Side-chain requirements of a minibinder for a Pedobacter plasmid stabilization protein

The target was a plasmid stabilization system protein from Pedobacter, or possibly one domain of it. Its site combined a helical face rich in arginine with a short strand and neighbouring loops that presented aromatic, proline and other nonpolar side chains.

Target sequence: MEYDAVFSSHVKDELQESYDWYEGKQLGLGERFLTIIERAVSTICRHPAAFSIKLNKFREYPVPKFLYVIIYEIVPDKGGVYILHVFNTYLNPKKK

Starting design, a helical minibinder of 83 residues: GELEELVRDILRELAIERLKNMAREMFINALREGLSLEELAEAASDFLLNMLEQYEDEEESAEELVEEVRDAFREAVEEVRSQ

Computed backbone of the complex, before any changes:
Amino acid sequence: MEYDAVFSSHVKDELQESYDWYEGKQLGLGERFLTIIERAVSTICRHPAAFSIKLNKFREYPVPKFLYVIIYEIVPDKGGVYILHVFNTYLNPKKK
Amino acid sequence: GELEELVRDILRELAIERLKNMAREMFINALREGLSLEELAEAASDFLLNMLEQYEDEEESAEELVEEVRDAFREAVEEVRSQ
Repeated sequence: MEYDAVFSSHVKDELQESYDWYEGKQLGLGERFLTIIERAVSTICRHPAAFSIKLNKFREYPVPKFLYVIIYEIVPDKGGVYILHVFNTYLNPKKK
Repeated sequence: GELEELVRDILRELAIERLKNMAREMFINALREGLSLEELAEAASDFLLNMLEQYEDEEESAEELVEEVRDAFREAVEEVRSQ
């Protein structure tokens, strides 16, 4: 059974900001960004346990072309994946 | 100019290297969590297809990406076996 994705309000704002930024750089690039995010989320929902835990129970799915990562957690009680963040990794390299 | 192109190439290679390291860690953790090789192969295939779509207009990056993900898988299997 494929899991369902639930997006935090924080992620909705992050996606809107990123969409506006990319669309401002090149017409249509924001749409491509959203399509790639949507397909990444679909993969996460099909294989929620396949991607690494990075911090506590939070898992990371990379979006390398855009230098973003998707941070999510599995919510098994509801058969769901909670998408917590979609943020740019270039400006914030993996800090320890 | 030429300097801007050089800087762009360096940043792209760093991003691909980061992808390889992320894929390697992902495969290692999935194997340790007990995912079957079949489940992992399906996840890796979907992951790779998503990555190829991201680079569909950059043929050189797509070929490099495929090789780096394959290398990451081989390294992950070896890492888990060595334990």

All structures and binding effects described here were computed, and none was measured. In the starting model, the binder's first helix lay against target A50, F51, S52, R59, P62 and P64. Its second helix ran from target H47 past T43, Y61 and R39, ending beside target R32 and K65. Each trial introduced mutations into the best design so far, called the incumbent, and was judged against it. Residues belong to the binder unless assigned to the target.

Trial 1. L11Y/M22H/N29L altered the first helix, where L11 had no stable target contact, M22 lay against target P62 and N29 hydrogen-bonded to target S52. The variant scored below the starting design. It could not be placed reliably on the target, so a cost from replacing the nonpolar methionine or the polar asparagine remained conjecture.

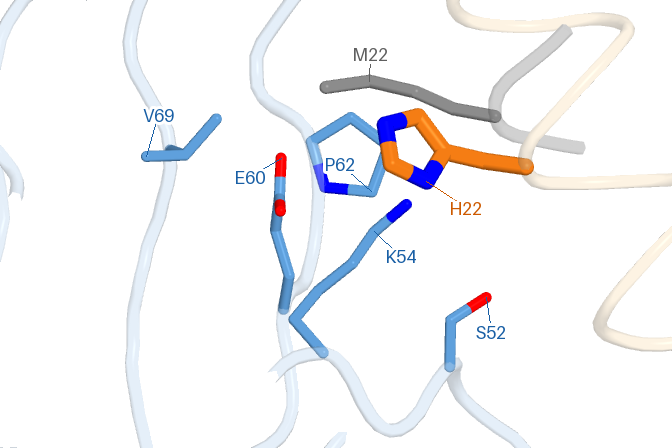
M22H is shown with the old side chain in gray, the new one in orange, and target residues including S52, E60 and P62 in blue. Throughout, dashed lines are the polar contacts of just the one model drawn; a bond that most other predictions lack is treated as absent in the text.

Trial 2. In L11I/N29W/A43S/Y55L, positions 11 and 29 were changed along with A43, which touched target H47, and Y55, which rested on target K65 and hydrogen-bonded to its backbone. The result was a far poorer predicted binder, with no dependable bound structure. A bulky tryptophan or the removal of the tyrosine might have been responsible, but the mutations could not be separated.

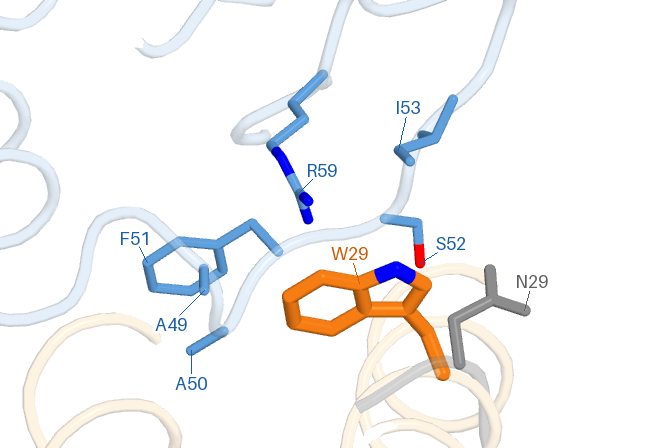
N29W is shown near target A50, F51, S52 and R59, with the variant laid onto the earlier design's pose.

Trial 3. L35M/F47V/Q54N reached across the site. L35 had touched target A49 and A50, F47 had met target Y61 and P62, and Q54 had sat among target I36, V63 and K65, with hydrogen bonds to target R32 and K65. This combination was far inferior by the score, and its placement was uncertain. Valine and asparagine were perhaps too short to reach the surfaces that their predecessors had covered.

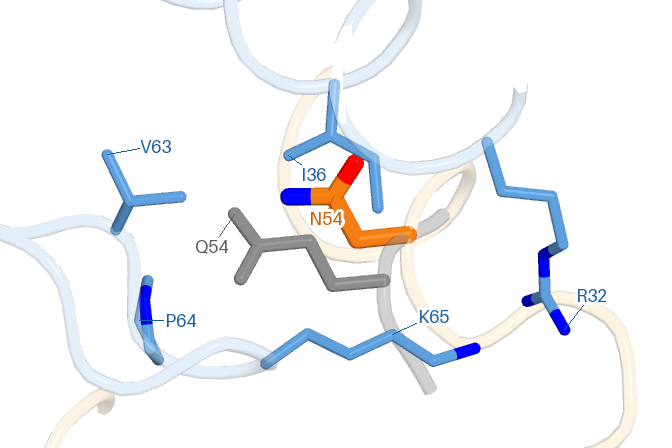
Q54N is shown among target R32, I36, V63, P64 and K65.

Trial 4. L35V/Q54V/Y55S/D57R shortened the leucine beside target A49 and A50 and the glutamine and tyrosine beside target K65, and it reversed the charge of D57, the salt-bridge partner of target R32. These mutations were expected to hurt. No trustworthy complex emerged, although reduced packing and repulsion between arginines were both plausible costs.

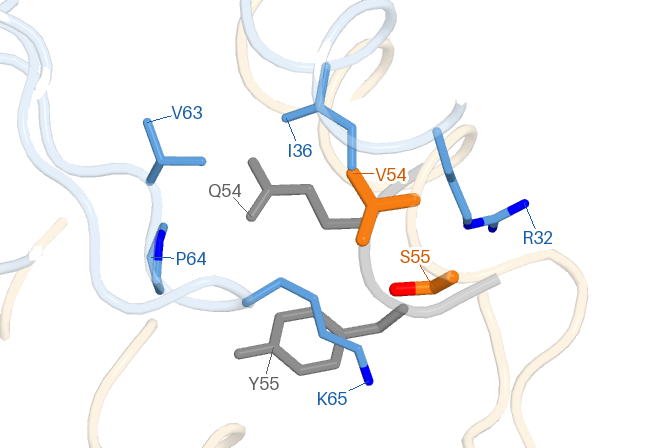
Q54V and Y55S appear with target R32, I36, V63, P64 and K65.

Trial 5. E33V/D46L/Y55N/E56F replaced three acidic residues and the tyrosine at target K65. E33 had formed a salt bridge with target R59, D46 had paired with target R46 while contacting target T43 and H47, and E56 had only grazed target R32. The variant scored far below the incumbent and had no well-defined binding mode. Removing carboxylates that faced a basic surface probably contributed.

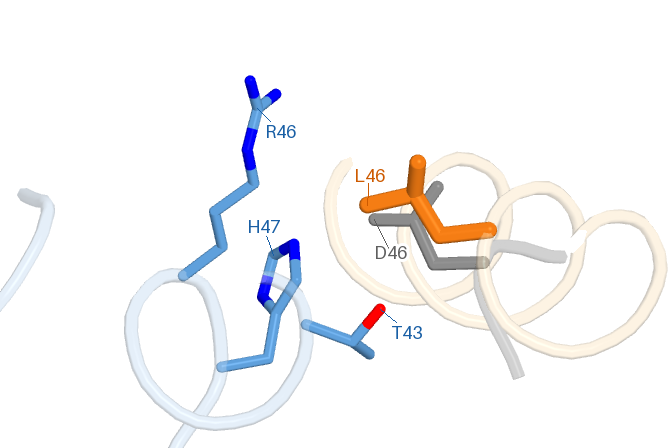
D46L is shown beside target T43, R46 and H47.

Trial 6. Q54M alone replaced the glutamine that lay against target I36, V63 and K65 and hydrogen-bonded to the backbone of the last. Predicted binding was essentially unchanged, and the starting design remained the incumbent. Methionine kept that packing, added target P64, and made backbone hydrogen bonds with target R32 and K65. The amide thus appeared dispensable when a side chain of similar reach took its place.

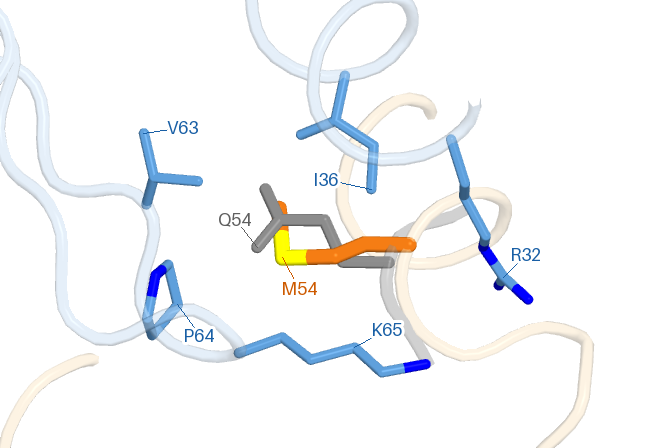
Q54M is shown with target R32, I36, V63, P64 and K65.

Trial 7. Q54E exchanged the same glutamine, between target I36, V63 and K65, for an acid of nearly identical shape. The variant was superior by the score and became the incumbent. E54 preserved the glutamine's contacts, while N50 gained a hydrogen bond to the backbone of target R39. The likely advantage was a negative charge near target R32 and K65, obtained without sacrificing length.

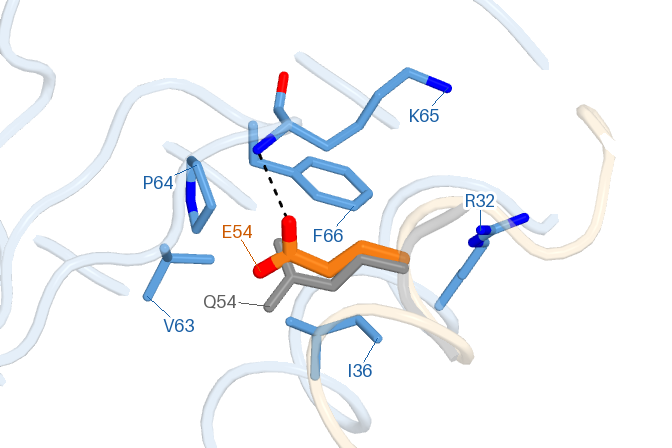
Q54E appears among target R32, I36, V63, K65 and F66.

Trial 8. E33Q/D46E/N50M neutralized the partner of target R59, lengthened the partner of target R46, and replaced N50, which had hydrogen-bonded to target T43, Y61 and the R39 backbone. Together they were expected to hurt severely. The model offered no reliable contacts, but methionine would be a weak substitute in those hydrogen bonds, and glutamine could not maintain a salt bridge.

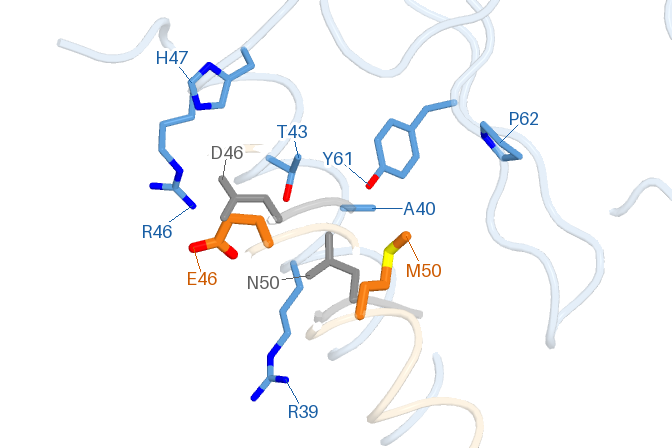
N50M and D46E are shown with target R39, T43, R46, H47 and Y61.

Trial 9. E39Q/A43V/E58K changed E39, which hydrogen-bonded to target H47, A43, which lay against the same histidine, and E58, which formed a salt bridge with target K65. The design scored far below the incumbent, and its position on the target was unresolved. A lysine facing another lysine and a branched side chain crowding the histidine were possible causes.

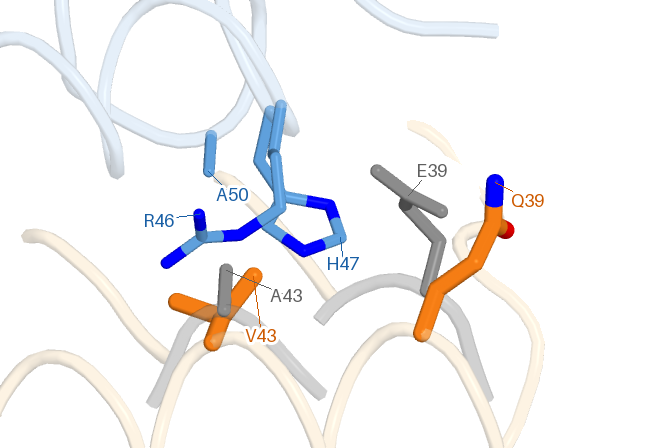
A43V and E39Q appear beside target R46, H47 and A50.

Trial 10. M26L replaced a methionine that spanned target F51 and P62. It gave a poorer predicted binder. Leucine still touched target F51 but no longer reached P62, which suggested that hydrophobicity alone was insufficient and that a longer, unbranched side chain fitted this surface better.

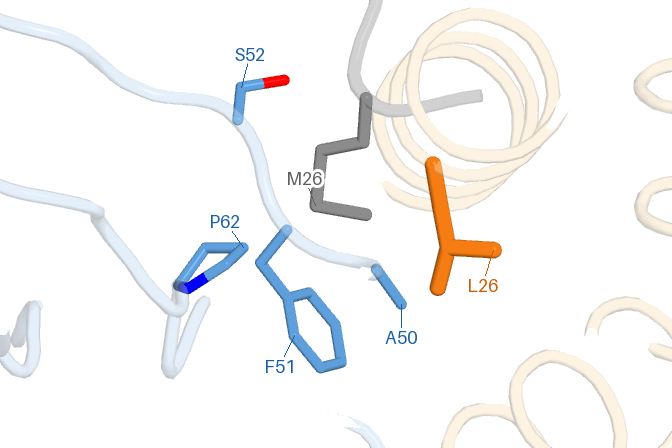
M26L is shown against target A50, F51, S52 and P62.

Trial 11. F47Q/N50Y/E53P altered successive turns of the second helix. F47 had rested on target F51, Y61 and P62, N50 had bonded to target R39, T43 and Y61, and E53 had contacted target R32 and I36 and paired with target R39. The variant was far inferior by the score, and no credible complex was obtained. Each mutation had a conceivable cost: glutamine removed an aromatic surface, tyrosine added bulk, and proline could distort the helix.

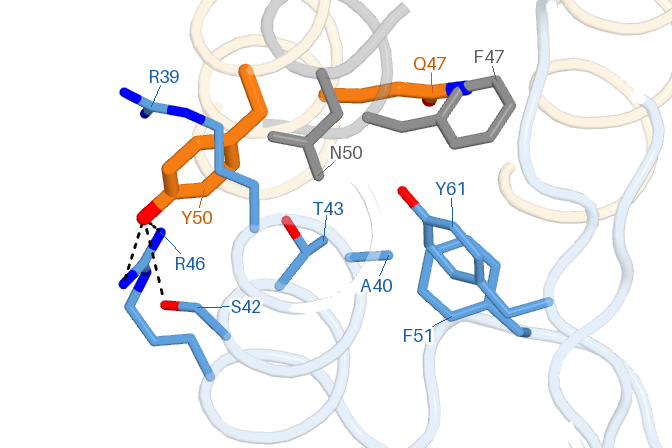
N50Y and F47Q are shown near target R39, T43, F51 and Y61.

Trial 12. M26Q/N50E/Y55F changed the methionine on target F51 and P62, the asparagine bonded to target R39, T43 and Y61, and the tyrosine on target K65. This set scored below the incumbent. Q26 kept target F51 and traded P62 for a hydrogen bond to the target E60 backbone, while F55 touched target P64 and K65. E50 still lay against target R39 but made none of the asparagine's hydrogen bonds, and D46 and E53 lost packing nearby. Glutamate may have been too long for position 50, although it was not tested alone.

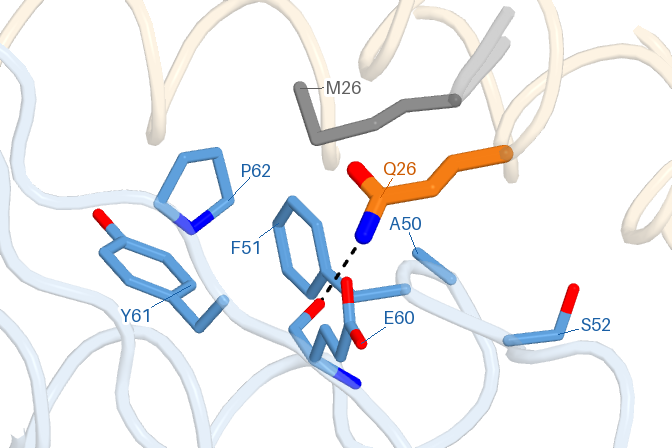
M26Q is shown with target F51, E60, Y61 and P62.

Trial 13. E17I/M26Q/E39Q again replaced the methionine on target F51 and P62, together with E17, which had no persistent contact, and E39, which hydrogen-bonded to target H47. The variant scored about level with the incumbent and was not retained. Q26 touched target F51 and bonded to the backbones of target F51 and E60, whereas Q39 only brushed target H47. Glutamine, unbranched like methionine, apparently could offset lost packing with polar contacts, which made M26Q a less likely cause of the decline in trial 12.

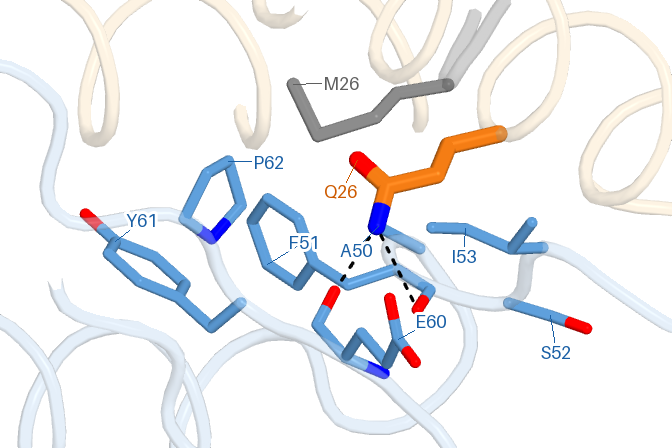
M26Q appears beside target F51, S52, I53, E60 and P62.

Trial 14. L14E/E53L/E67R changed two residues without stable target contacts and E53, which lay against target I36 and R39 and formed a salt bridge with the latter. The result was a better predicted binder, and all three mutations joined Q54E in the incumbent. L53 gave up the salt bridge but kept the packing and the backbone hydrogen bond to target R32. Leucine plausibly suited the isoleucine and the aliphatic stem of the arginine, though the other mutations could also have contributed.

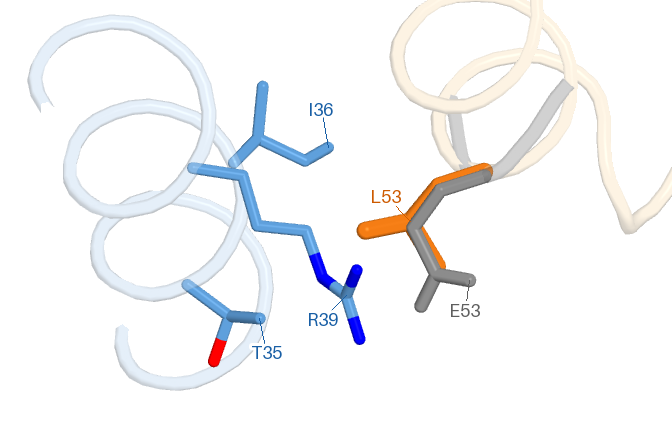
E53L is shown against target T35, I36 and R39.

Trial 15. I10A/M22Y/N50D replaced I10, which had no lasting target contact, M22, which touched target P62, and N50, which lay on target R39 and bonded to target T43 and Y61. The combination was inferior by the score. Even so, D50 kept those hydrogen bonds and added a salt bridge to target R39, and Y22 spread over target F51, S52 and P62, bonding to the target S52 and E60 backbones. Elsewhere E25 gained polar contacts, but M26 lost target P62 and D46 lost target T43. The tyrosine may have displaced its neighbours, or I10A may have loosened the binder's own fold.

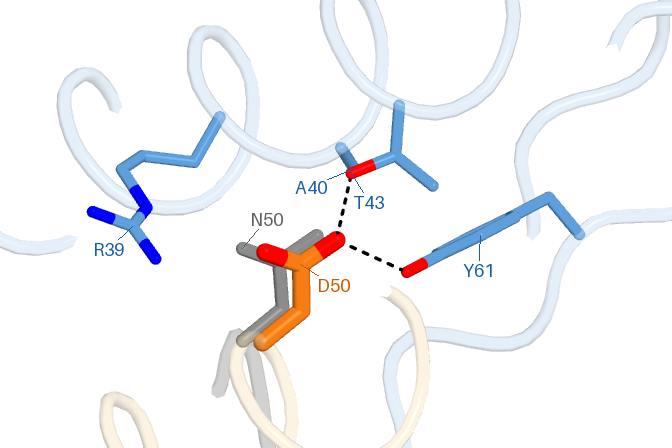
N50D is shown with target R39, A40, T43 and Y61.

Trial 16. A43F put an aromatic ring in place of the methyl group that touched target H47. The mutation was expected to hurt. F43 reached target T43, H47, A50 and F51, but E33 lost its salt bridge to target R59, L35 lost target A49, and F47 lost target P62. The ring probably acted as a wedge, gaining local contact at the expense of the wider fit.

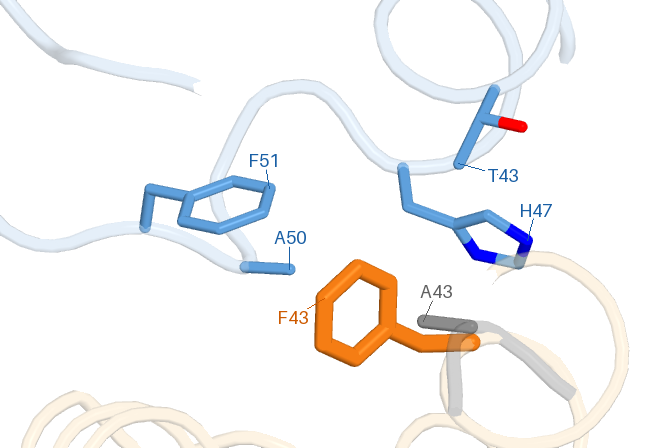
A43F appears among target T43, H47, A50 and F51.

Trial 17. G1S/I16L/N50D/L65M changed three positions lacking stable target contacts and the asparagine beside target R39, T43 and Y61. The variant scored above the incumbent and replaced it. D50 again paired with target R39 and kept the hydrogen bonds to target T43 and Y61. D46, E54 and Y55 gained contacts with target H47, P64 and K65 respectively, while L19 lost target P64 and F47 lost target P62. Aspartate plausibly supplied charge at the asparagine's length, but it had also appeared in the poorer design of trial 15 and could not be given sole credit.

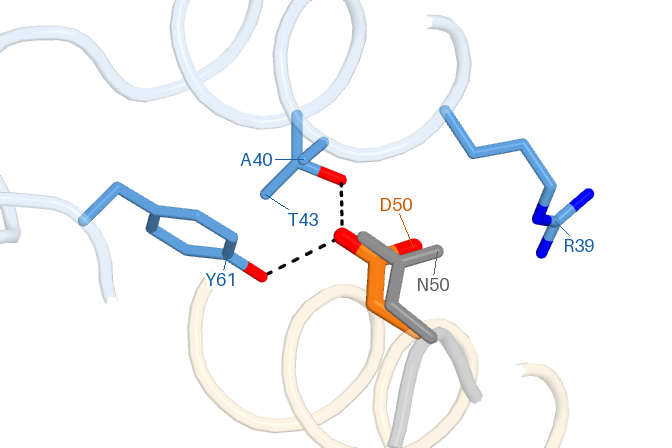
N50D appears beside target R39, A40, T43 and Y61.

Trial 18. E59I replaced a glutamate of the third helix that had no regular contact with the target. The design was a poorer predicted binder. Isoleucine made no stable contact either, so the interface did not explain the result.

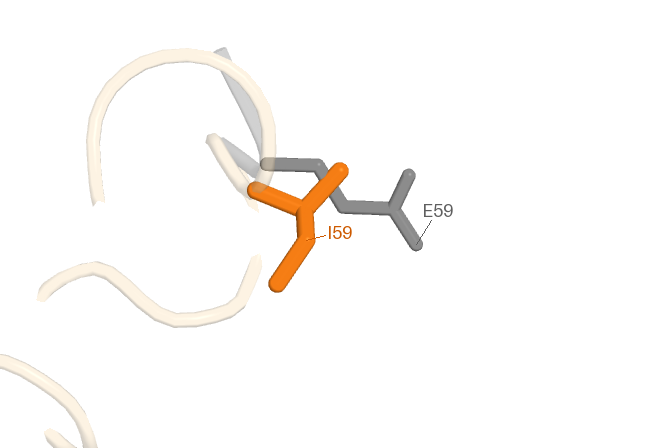
E59I is shown with no target residue close enough to be drawn.

Trial 19. E13R reversed the charge of a first-helix residue that had no persistent target partner. It scored far below the incumbent. R13 also stayed clear of the target, but packing shifted around target A50, P62 and P64, with both gains and losses that did not account for so large a decline. Repulsion from the basic site was conceivable, although trial 14 had raised the net charge equally, so any such effect would have depended on location.

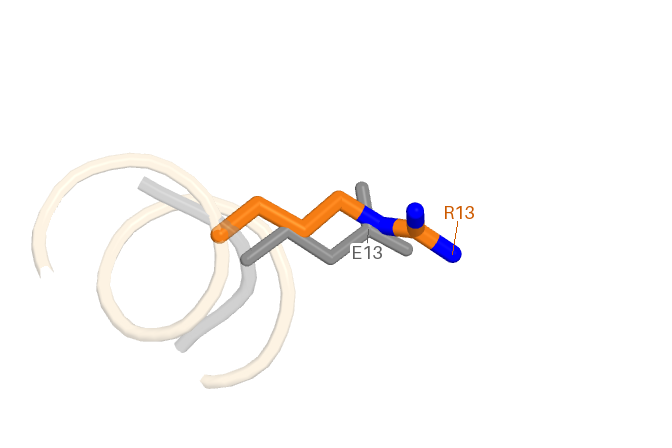
E13R is shown with the old binder laid onto the new pose and no target residue near enough to be drawn.

The best design overall was that of trial 17, which differed from the start by G1S/L14E/I16L/N50D/E53L/Q54E/L65M/E67R. It scored far above the starting design, and its interface was predicted with confidence.

Final design: SELEELVRDILREEALERLKNMAREMFINALREGLSLEELAEAASDFLLDMLLEYEDEEESAEEMVREVRDAFREAVEEVRSQ

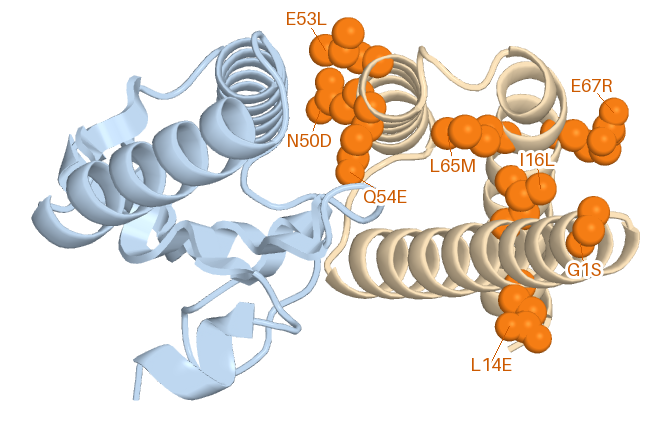
The whole final complex is shown with the target in pale blue, the binder in pale orange, and side chains that differ from the start as orange spheres.

Taken together, the predictions favored a nonpolar centre bordered by acids. In the centre, M22, M26, F47 and M51 covered target F51, Y61, P62 and P64, while A30 and L35 met the target's A49 and A50 patch. Around it, E33, D46, D50, E56 and E58 paired with target R59, R46, R39, R32 and K65 respectively, and Y55 lay along that lysine. Many of these positions were changed only in combination or not at all, so their individual importance remained uncertain.

The clearest preferences concerned size and shape. Position 54 favored glutamate over glutamine or methionine, position 43 favored alanine over a large ring, and position 26 favored a long, unbranched side chain over leucine. With less certainty, position 50 suited a short polar residue, aspartate or asparagine, that could bond to target T43 and Y61, and position 53 accommodated leucine against target I36 and R39. The predictions argued against stripping or reversing several salt-bridging acids at once, shortening F47 or residue 54, placing proline in the second helix, and adding bulk that displaced existing contacts. They also favored keeping E13 and E59, even though neither had a stable contact with the target.